Editing a nanobody against a DUF1320 domain-containing protein

A helical lysine, with valines to one side and a glutamate to the other, was the most distinctive residue of this site on a DUF1320 domain-containing protein from a Planctomycetota bacterium. Lysine offers a binder both a charged tip to pair with and a hydrocarbon stem to lean on. All structures and outcomes here came from a structural model, so they are plausible predictions that no experiment has checked.

Target sequence: MAFQRGHALVPSVVRVVQLTGAQDLKNLEATGELNLTDLLVTASDAIFDRLVADGLTPGALANPEVYERAVAFQFLGILAAQGYLDGQETAQSVAERQFELSDRYYEQVRPRVRGGDAPRTATEAMPEVMNVTPTPLLGGRP

Starting nanobody: QVQLVESGGGLVQVGGSLRLSCVVSGSIFNTADVGWYRQAPGKRREMVADIDSDGNTLYAGSVKGRFTISRDNAKKTSYLQMNNVKPEDTGVYYCRLDYYYNYWGQGTQVTVSS

Computed backbone of the complex, before any changes:
């Protein structure tokens, strides 16, 4: 799947748990206190935007999955900054560690650009419309 | 709207097998994480297994190696294959669909008898 800005499923929360060992994210999500998918999109978009700033076209990468760990630890940093990663340290200290891991994984991978098609900019890979409203009285879509 | 209907629950002998199904009415199934959760009497609802749209899976430690989650996007259905069941697997099993909202089924009872 191409790396797309605003795409909620790159990587999924399931995949983040696999990559990081962060326990209980699915149970945290099931409480309804957080929309972890929204936070994951925010983290993914941060890495996407960094790739664009570094001169790459994320949608044209042949191996976008190499950035999954950078995204996963970016996501954990956001959660930690909001106080959702337990520990004896401050939320800021935990968050900074996760962001540092994200940065290190970002710098250690080697992107490859797909041949055949002209690379597209991130903006051309806009996500499908996300239906984020609660079940509206008449506007819900089955 | 989006409706989740679990089926396949019932009585099963210790060491036996049971297959649960969750049929989803709604187009968001193919992009959502699908999970199975269970609640034993007096306990909190807990994740048993979860599967994303790419097929990555998670399992609770207590069921790893015995249960298998799968999904069929064409049928908008998730399956939980329960093998070698134990008495502690007894509870109400809920299907959950996660895509910007938490959608829950009504649950199906699984009772493991000795």
């Amino acid at each position: 799947m191409a790396f797309q800005r605003g795409h909620a499923l790159v990587p999924s929360v399931v995949r983040v748990v696999q990559l990081t060992g962060a326990q209980d994210l699915k149970n945290l999500e099931a409480t309804g206190e957080l929309n972890l998918t929204d936070l994951l999109v925010t983290a993914s978009d941060a890495i996407f935007d960094r790739l664009v700033a570094d001169g790459l076209t994320p949608g044209a990468l042949a191996n976008p999955e190499v950035y999954e760990r950078a995204v996963a630890f970016q996501f954990l940093g956001i959660l930690a900054a909001q106080g959702y990663l337990d520990g004896q340290e401050t939320a800021q200290s935990v968050a900074e560690r996760q962001f540092e891991l994200s940065d290190r994984y970002y710098e250690q991978v080697r992107p490859r650009v797909r041949g055949g098609d002209a690379p597209r900019t991130a903006t051309e890979a806009m996500p499908e419309v996300m239906n984020v409203t609660p079940t509206p009285l008449l506007g819900g879509r089955p | 709207q989006v409706q989740l209907v679990e089926s396949g629950g019932g009585l099963v002998q210790v060491g036996g097998s049971l297959r649960l199904s969750c049929v989803v009415s709604g187009s968001i199934f193919n992009t959502a994480d699908v999970g199975w959760y269970r609640q034993a009497p007096g306990k909190r609802r807990e994740m048993v297994a979860d599967i994303d749209s790419d097929g990555n899976t998670l399992y609770a430690g207590s069921v790893k190696g015995r249960f298998t989650i799968s999904r069929d996007n064409a049928k908008k259905t998730s399956y939980l294959q329960m093998n070698n069941v134990k008495p502690e697997d007894t509870g109400v099993y809920y299907c959950r669909l996660d895509y910007y909202y938490n959608y829950w089924g009504q649950g199906t009872q699984v009772t493991v008898s000795s």

Numbering runs sequentially along each chain and follows no antibody scheme. In the starting model, that lysine, target Lys26, formed salt bridges with binder Asp33 in CDR1 and Asp50 in CDR2. The CDR2 region also covered target Ser12, Val14, Val17 and Gln18, while CDR3 reached target Glu29, Ala30, Asn35 and Thr37. Each mutant was made from and compared with the baseline, meaning the best design up to that point.

1. D33Y/S53F gave a large predicted loss, and the starting design remained the baseline. Binder Asp33 had paired with target Lys26, whereas Ser53 in CDR2 had no consistent partner. With aromatic rings at both positions, the nanobody could not be placed reliably. The missing charge was a likely cause, although the edits were not separated.

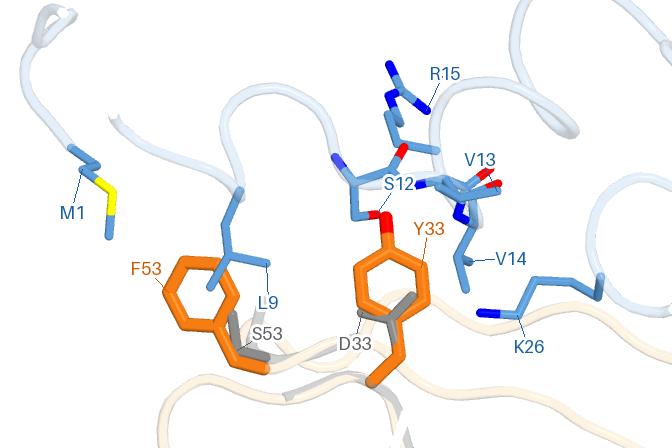
D33Y/S53F overlaid on the earlier pose, with old side chains in gray, new ones in orange and target residues, including Ser12, Val14 and Lys26, in blue. Each close-up shows one of several predicted models, with close polar atoms joined by dashes; some don't hold up in repeat predictions, and the text doesn't count them.

2. T57I/D98H produced a large predicted gain and became the baseline. In CDR2, Ile57 kept threonine's main-chain hydrogen bond to target Gln18. In CDR3, Asp98 had paired with target Lys26 but sat against the similarly charged Glu29; His98 gave up that salt bridge and hydrogen-bonded to the glutamate. The pose shifted, and binder Asn102 gained a hydrogen bond to the backbone of target Ala30. Relief of charge repulsion was a plausible explanation, but neither edit was tested alone.

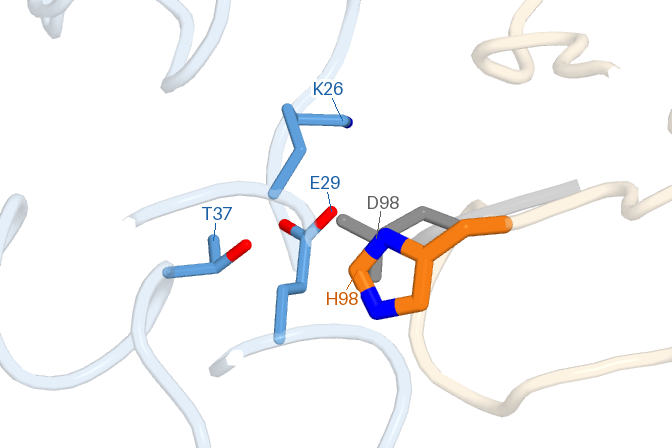
D98H beside target Lys26, Glu29 and Thr37.

3. D52Y/I57M led to a large predicted loss and was dropped. Asp52 in CDR2 had hydrogen-bonded to target Ser12 and rested against Ser12 and Val14, while binder Ile57 held target Gln18 through its main chain. The mutant had no dependable pose. Tyrosine may have been too bulky there, though methionine could also have contributed.

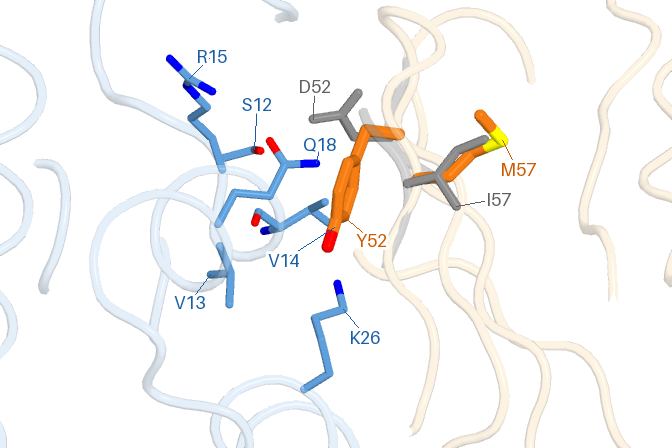
D52Y/I57M overlaid on the earlier pose near target Ser12, Val14 and Gln18.

4. With L58T, the predicted loss was large. Leu58 in CDR2 had lain against target Val14, Val17 and Lys26, and the threonine mutant found no convincing placement. A shorter, partly polar side chain probably covered this greasy patch poorly, so leucine stayed.

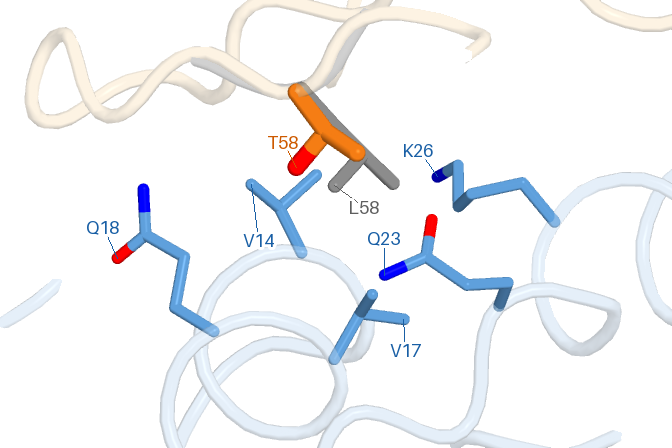
L58T overlaid on the earlier pose among target Val14, Val17 and Lys26.

5. D52E/I57V came out as a predicted loss and was not kept. Binder Glu52 still hydrogen-bonded to target Ser12 and touched Val14, but binder Val57 only grazed target Val14 and Gln18, without the former main-chain bond. Binder Asp50 and Asn56 lost their packing against target Val14 and Gln18, respectively, and binder His98 lost its hydrogen bond to target Glu29. A new bond from framework Tyr37 to the backbone of target Lys26 apparently did not make up for the looser fit.

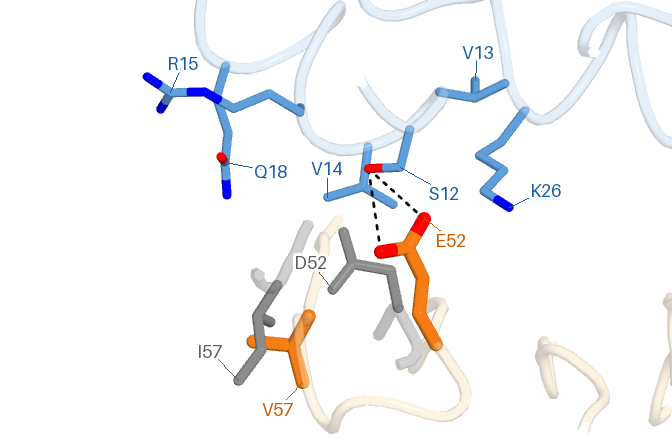
D52E/I57V with target Ser12, Val14 and Gln18.

6. D33T/D50R brought a large predicted loss, leaving the baseline in place. Both binder aspartates had formed salt bridges with target Lys26, and Asp50 had also touched target Val14. No trustworthy pose remained. Removing the acids and putting a long, positive side chain near the lysine probably turned attraction into repulsion.

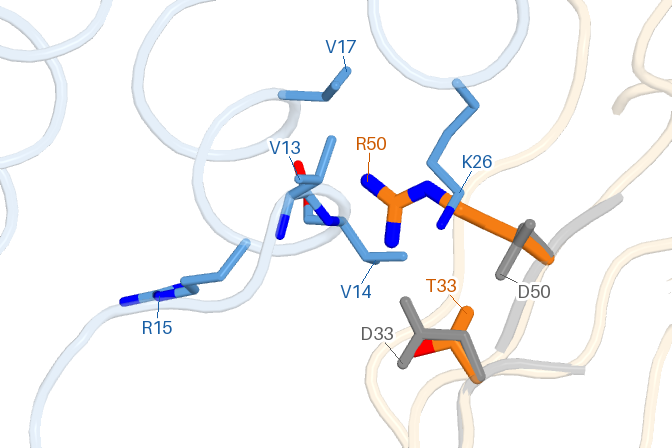
D33T/D50R overlaid on the earlier pose near target Val14, Val17 and Lys26.

7. For D52E/L58F, the result was a large predicted loss. Binder Asp52 and Leu58 had together covered target Ser12, Val14, Val17 and Lys26, and the discarded mutant had no settled position. Because Glu52 had allowed a pose in mutant 5, suspicion fell on the rigid phenylalanine ring, although the comparison did not isolate it.

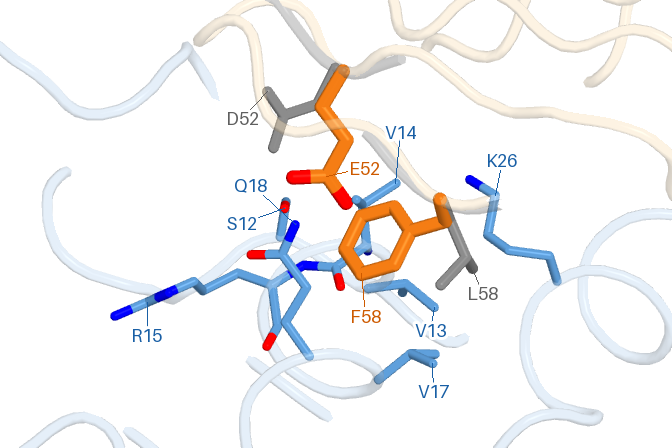
D52E/L58F overlaid on the earlier pose by target Ser12, Val14, Val17 and Lys26.

8. Y100D left the prediction about level, and the baseline stood. In that baseline, Tyr100 in CDR3 lay against target Asn35 and hydrogen-bonded to target Asp38. Aspartate made no lasting contact, which suggested that the tyrosine's interactions added little.

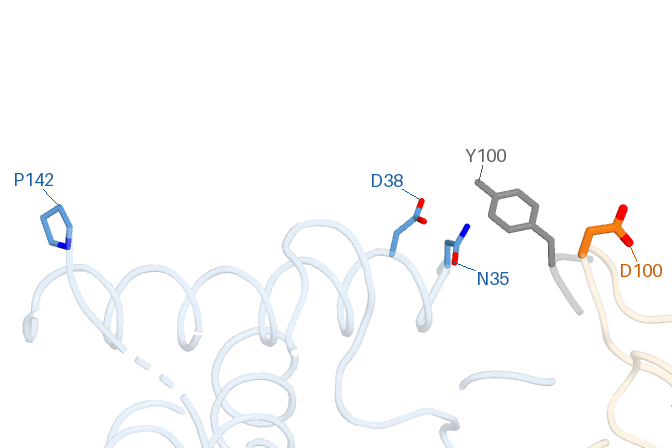
Y100D with target Asn35, Asp38 and Pro142.

9. Y99R caused a large predicted loss and was set aside. Tyr99 in CDR3 had no regular contact with the target, yet the arginine mutant could not be positioned with confidence. The contacts did not explain this; an effect on loop shape or local charge was only a possibility.

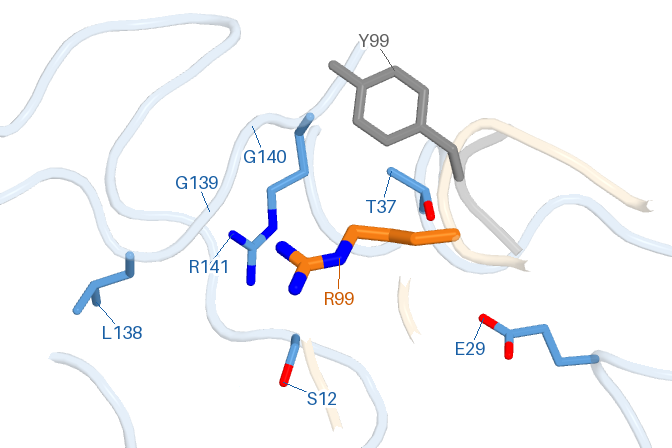
Y99R overlaid on the earlier pose, with target residues including Glu29, Thr37 and Arg141.

10. D52Q resulted in a large predicted loss, so aspartate was retained. Binder Asp52 had fitted against target Ser12 and Val14, hydrogen-bonding to the serine, and glutamine left no reliable pose. Glutamine can also form hydrogen bonds, but it is longer and neutral, so reach, charge or both probably mattered.

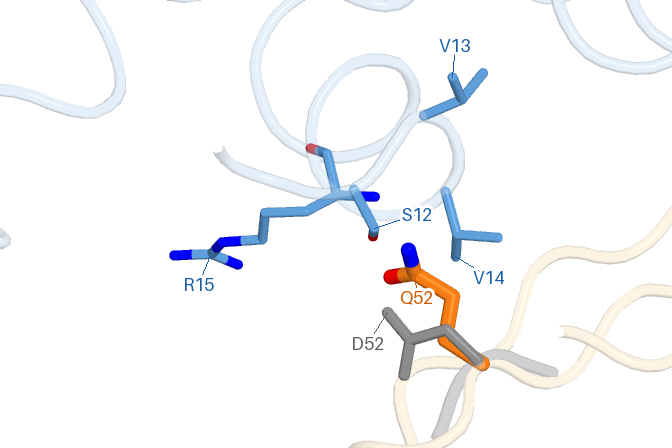
D52Q overlaid on the earlier pose beside target Ser12, Val13, Val14 and Arg15.

11. N102R registered a large predicted loss and was rejected. Asn102 in CDR3 had hydrogen-bonded to the backbone of target Ala30, and with arginine the placement became uncertain. A compact, neutral amide likely suited this close approach to the end of a helix better than a long, charged side chain.

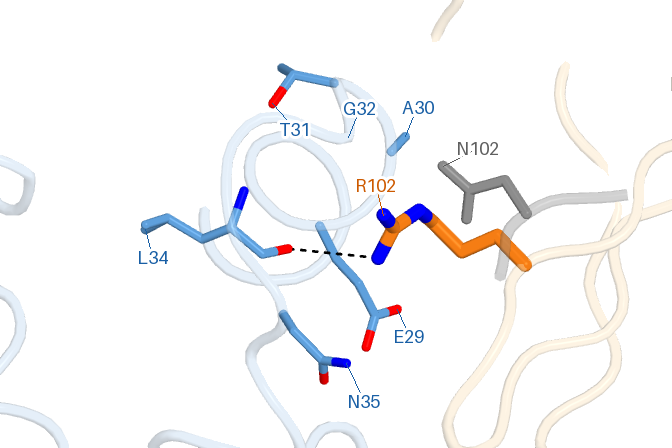
N102R near target Glu29, Ala30, Thr31 and Gly32.

12. D33G/Y100R showed a large predicted loss and went no further. A pose survived, with framework Tyr37 gaining a hydrogen bond to the backbone of target Lys26, but neither new residue held a contact. Gone were binder Asp33's salt bridge to that lysine and Tyr100's contacts with target Asn35 and Asp38. Since the tyrosine had been dispensable in mutant 8, D33G was the likelier cause, though a cost from arginine was not excluded.

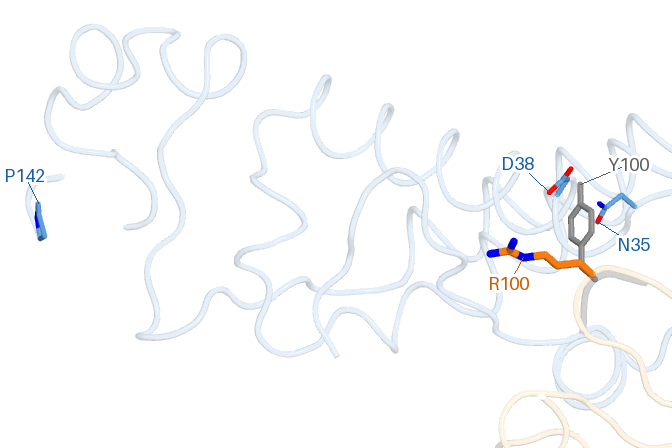
Y100R with target Asn35, Asp38 and Pro142.

13. L58W ended in a large predicted loss, and the baseline held. Where binder Leu58 had nestled against target Val14, Val17 and Lys26, tryptophan yielded no credible complex. Its broad ring system probably needed more room than the patch offered, consistent with the phenylalanine-containing mutant 7.

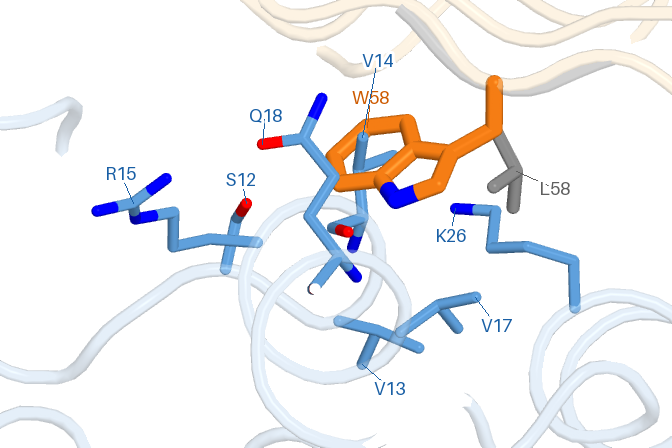
L58W overlaid on the earlier pose among target Val14, Val17, Gln18 and Lys26.

14. S53D made no appreciable difference to the prediction and was not carried forward. Neither serine nor aspartate at this CDR2 position engaged the target consistently. An extra negative charge seemed to offer nothing without a partner.

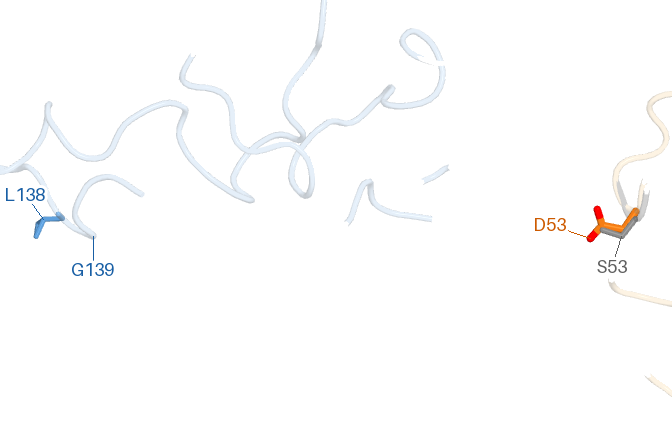
S53D with target Leu138 and Gly139.

15. D54I was neither a predicted gain nor a loss, so the baseline was unchanged. This CDR2 residue had no persistent target contact before or after. That probably explained why even a swap from charged to hydrophobic was tolerated.

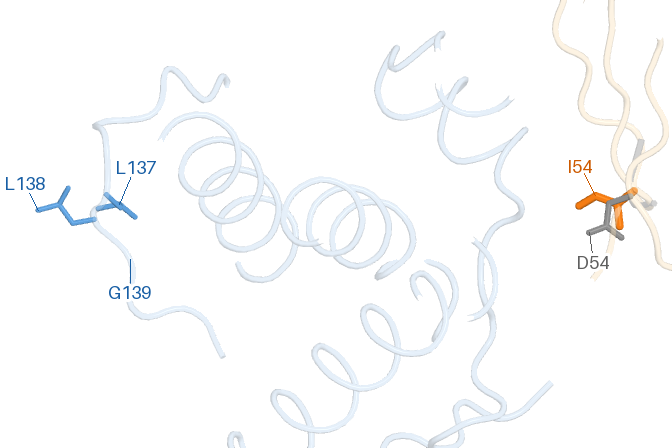
D54I with target Leu137, Leu138 and Gly139.

16. Y100N roughly tied with the baseline in the prediction and was not adopted. Binder Tyr100's contacts with target Asn35 and Asp38 gave way to a faint brush against target Thr37. As with aspartate, removing the ring appeared to cost little.

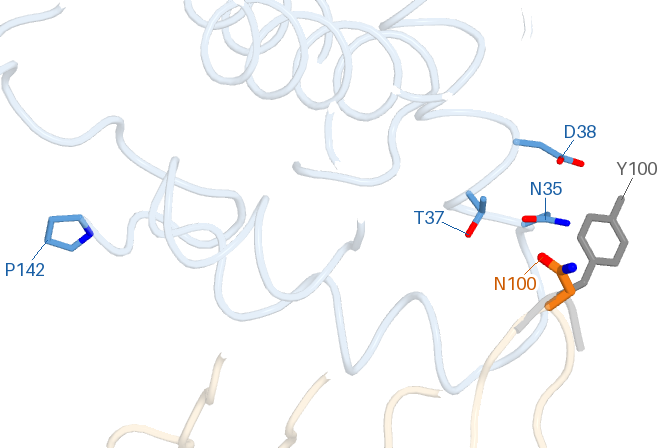
Y100N near target Asn35, Thr37 and Asp38.

17. L58I delivered a predicted gain and became the baseline. Binder Ile58 met the same target residues as leucine had: Val14, Val17 and Lys26. The contacts alone therefore did not explain the gain. Isoleucine keeps leucine's size and hydrophobicity but branches closer to the backbone, which may have improved the fit. Branching alone was unlikely to suffice, since threonine shares it.

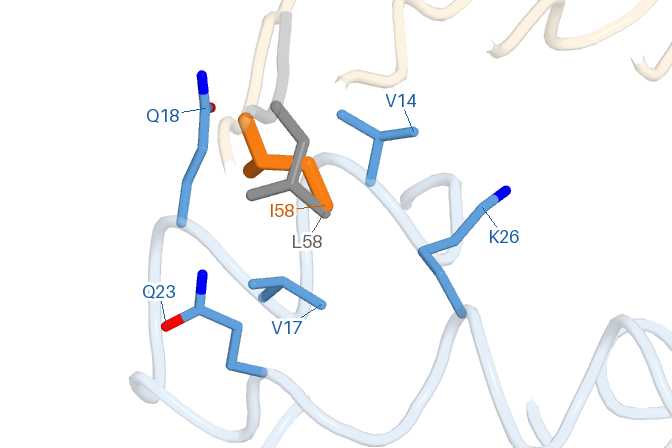
L58I among target Val14, Val17 and Lys26.

18. D33N incurred a large predicted loss and was discarded. Binder Asp33 had paired with target Lys26 while lying near the like-charged target Glu29. Asparagine has nearly the same shape without the charge, yet it left no well-defined pose. This single edit suggested that the salt bridge was worth more than any repulsion from the glutamate cost.

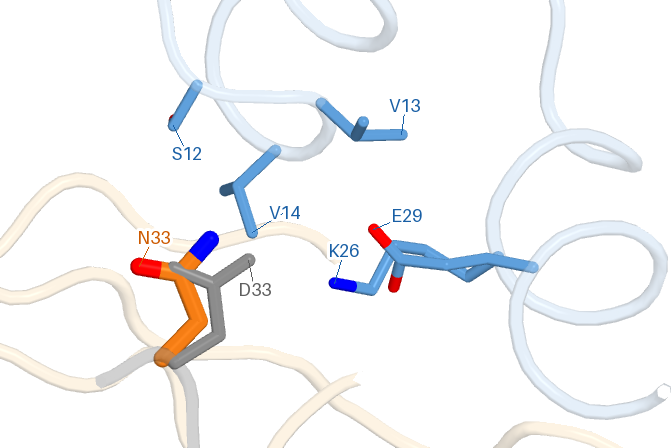
D33N overlaid on the earlier pose near target Val14, Lys26 and Glu29.

The best design overall was mutant 17, which carried T57I/L58I/D98H. It represented a large predicted gain over the start, and its interface was modelled with moderate confidence.

Final nanobody: QVQLVESGGGLVQVGGSLRLSCVVSGSIFNTADVGWYRQAPGKRREMVADIDSDGNIIYAGSVKGRFTISRDNAKKTSYLQMNNVKPEDTGVYYCRLHYYYNYWGQGTQVTVSS

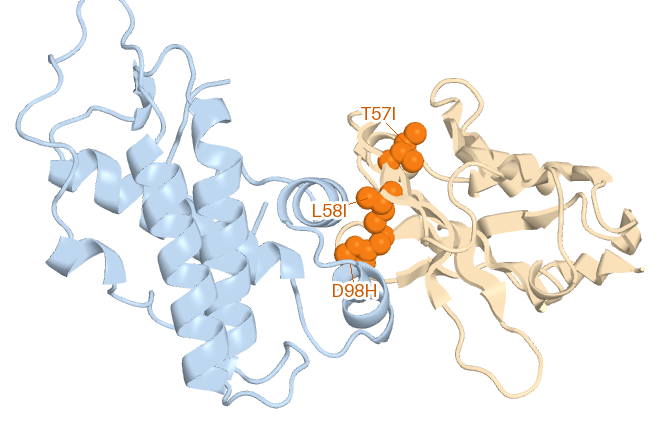
The whole final complex, with the target in pale blue, the binder in pale orange and the side chains changed by T57I/L58I/D98H as orange spheres.

The predictions favored a binder that met target Lys26 with acids at binder positions 33 and 50. Every mutant lacking Asp33 suffered a large predicted loss, while Asp50 was only changed together with it. On the neighboring patch of target Val14 and Val17, they favored a medium-sized aliphatic side chain at binder position 58, with isoleucine ahead of leucine. Beside target Ser12, the short acid Asp52 fared best.

Around target Glu29 and Ala30, the favored binder had His98 for hydrogen bonding, introduced together with Ile57, and the small amide of Asn102. Binder Arg96 paired with that glutamate, and framework Tyr37, Met47 and Trp104 lined the same helix, though none of these was varied. Binder positions 53, 54 and 100 tolerated the single edits tried. The predictions argued against removing the charge that faced the lysine, lengthening binder residue 52, making residue 58 polar or aromatic, or placing arginine at 99 or 102.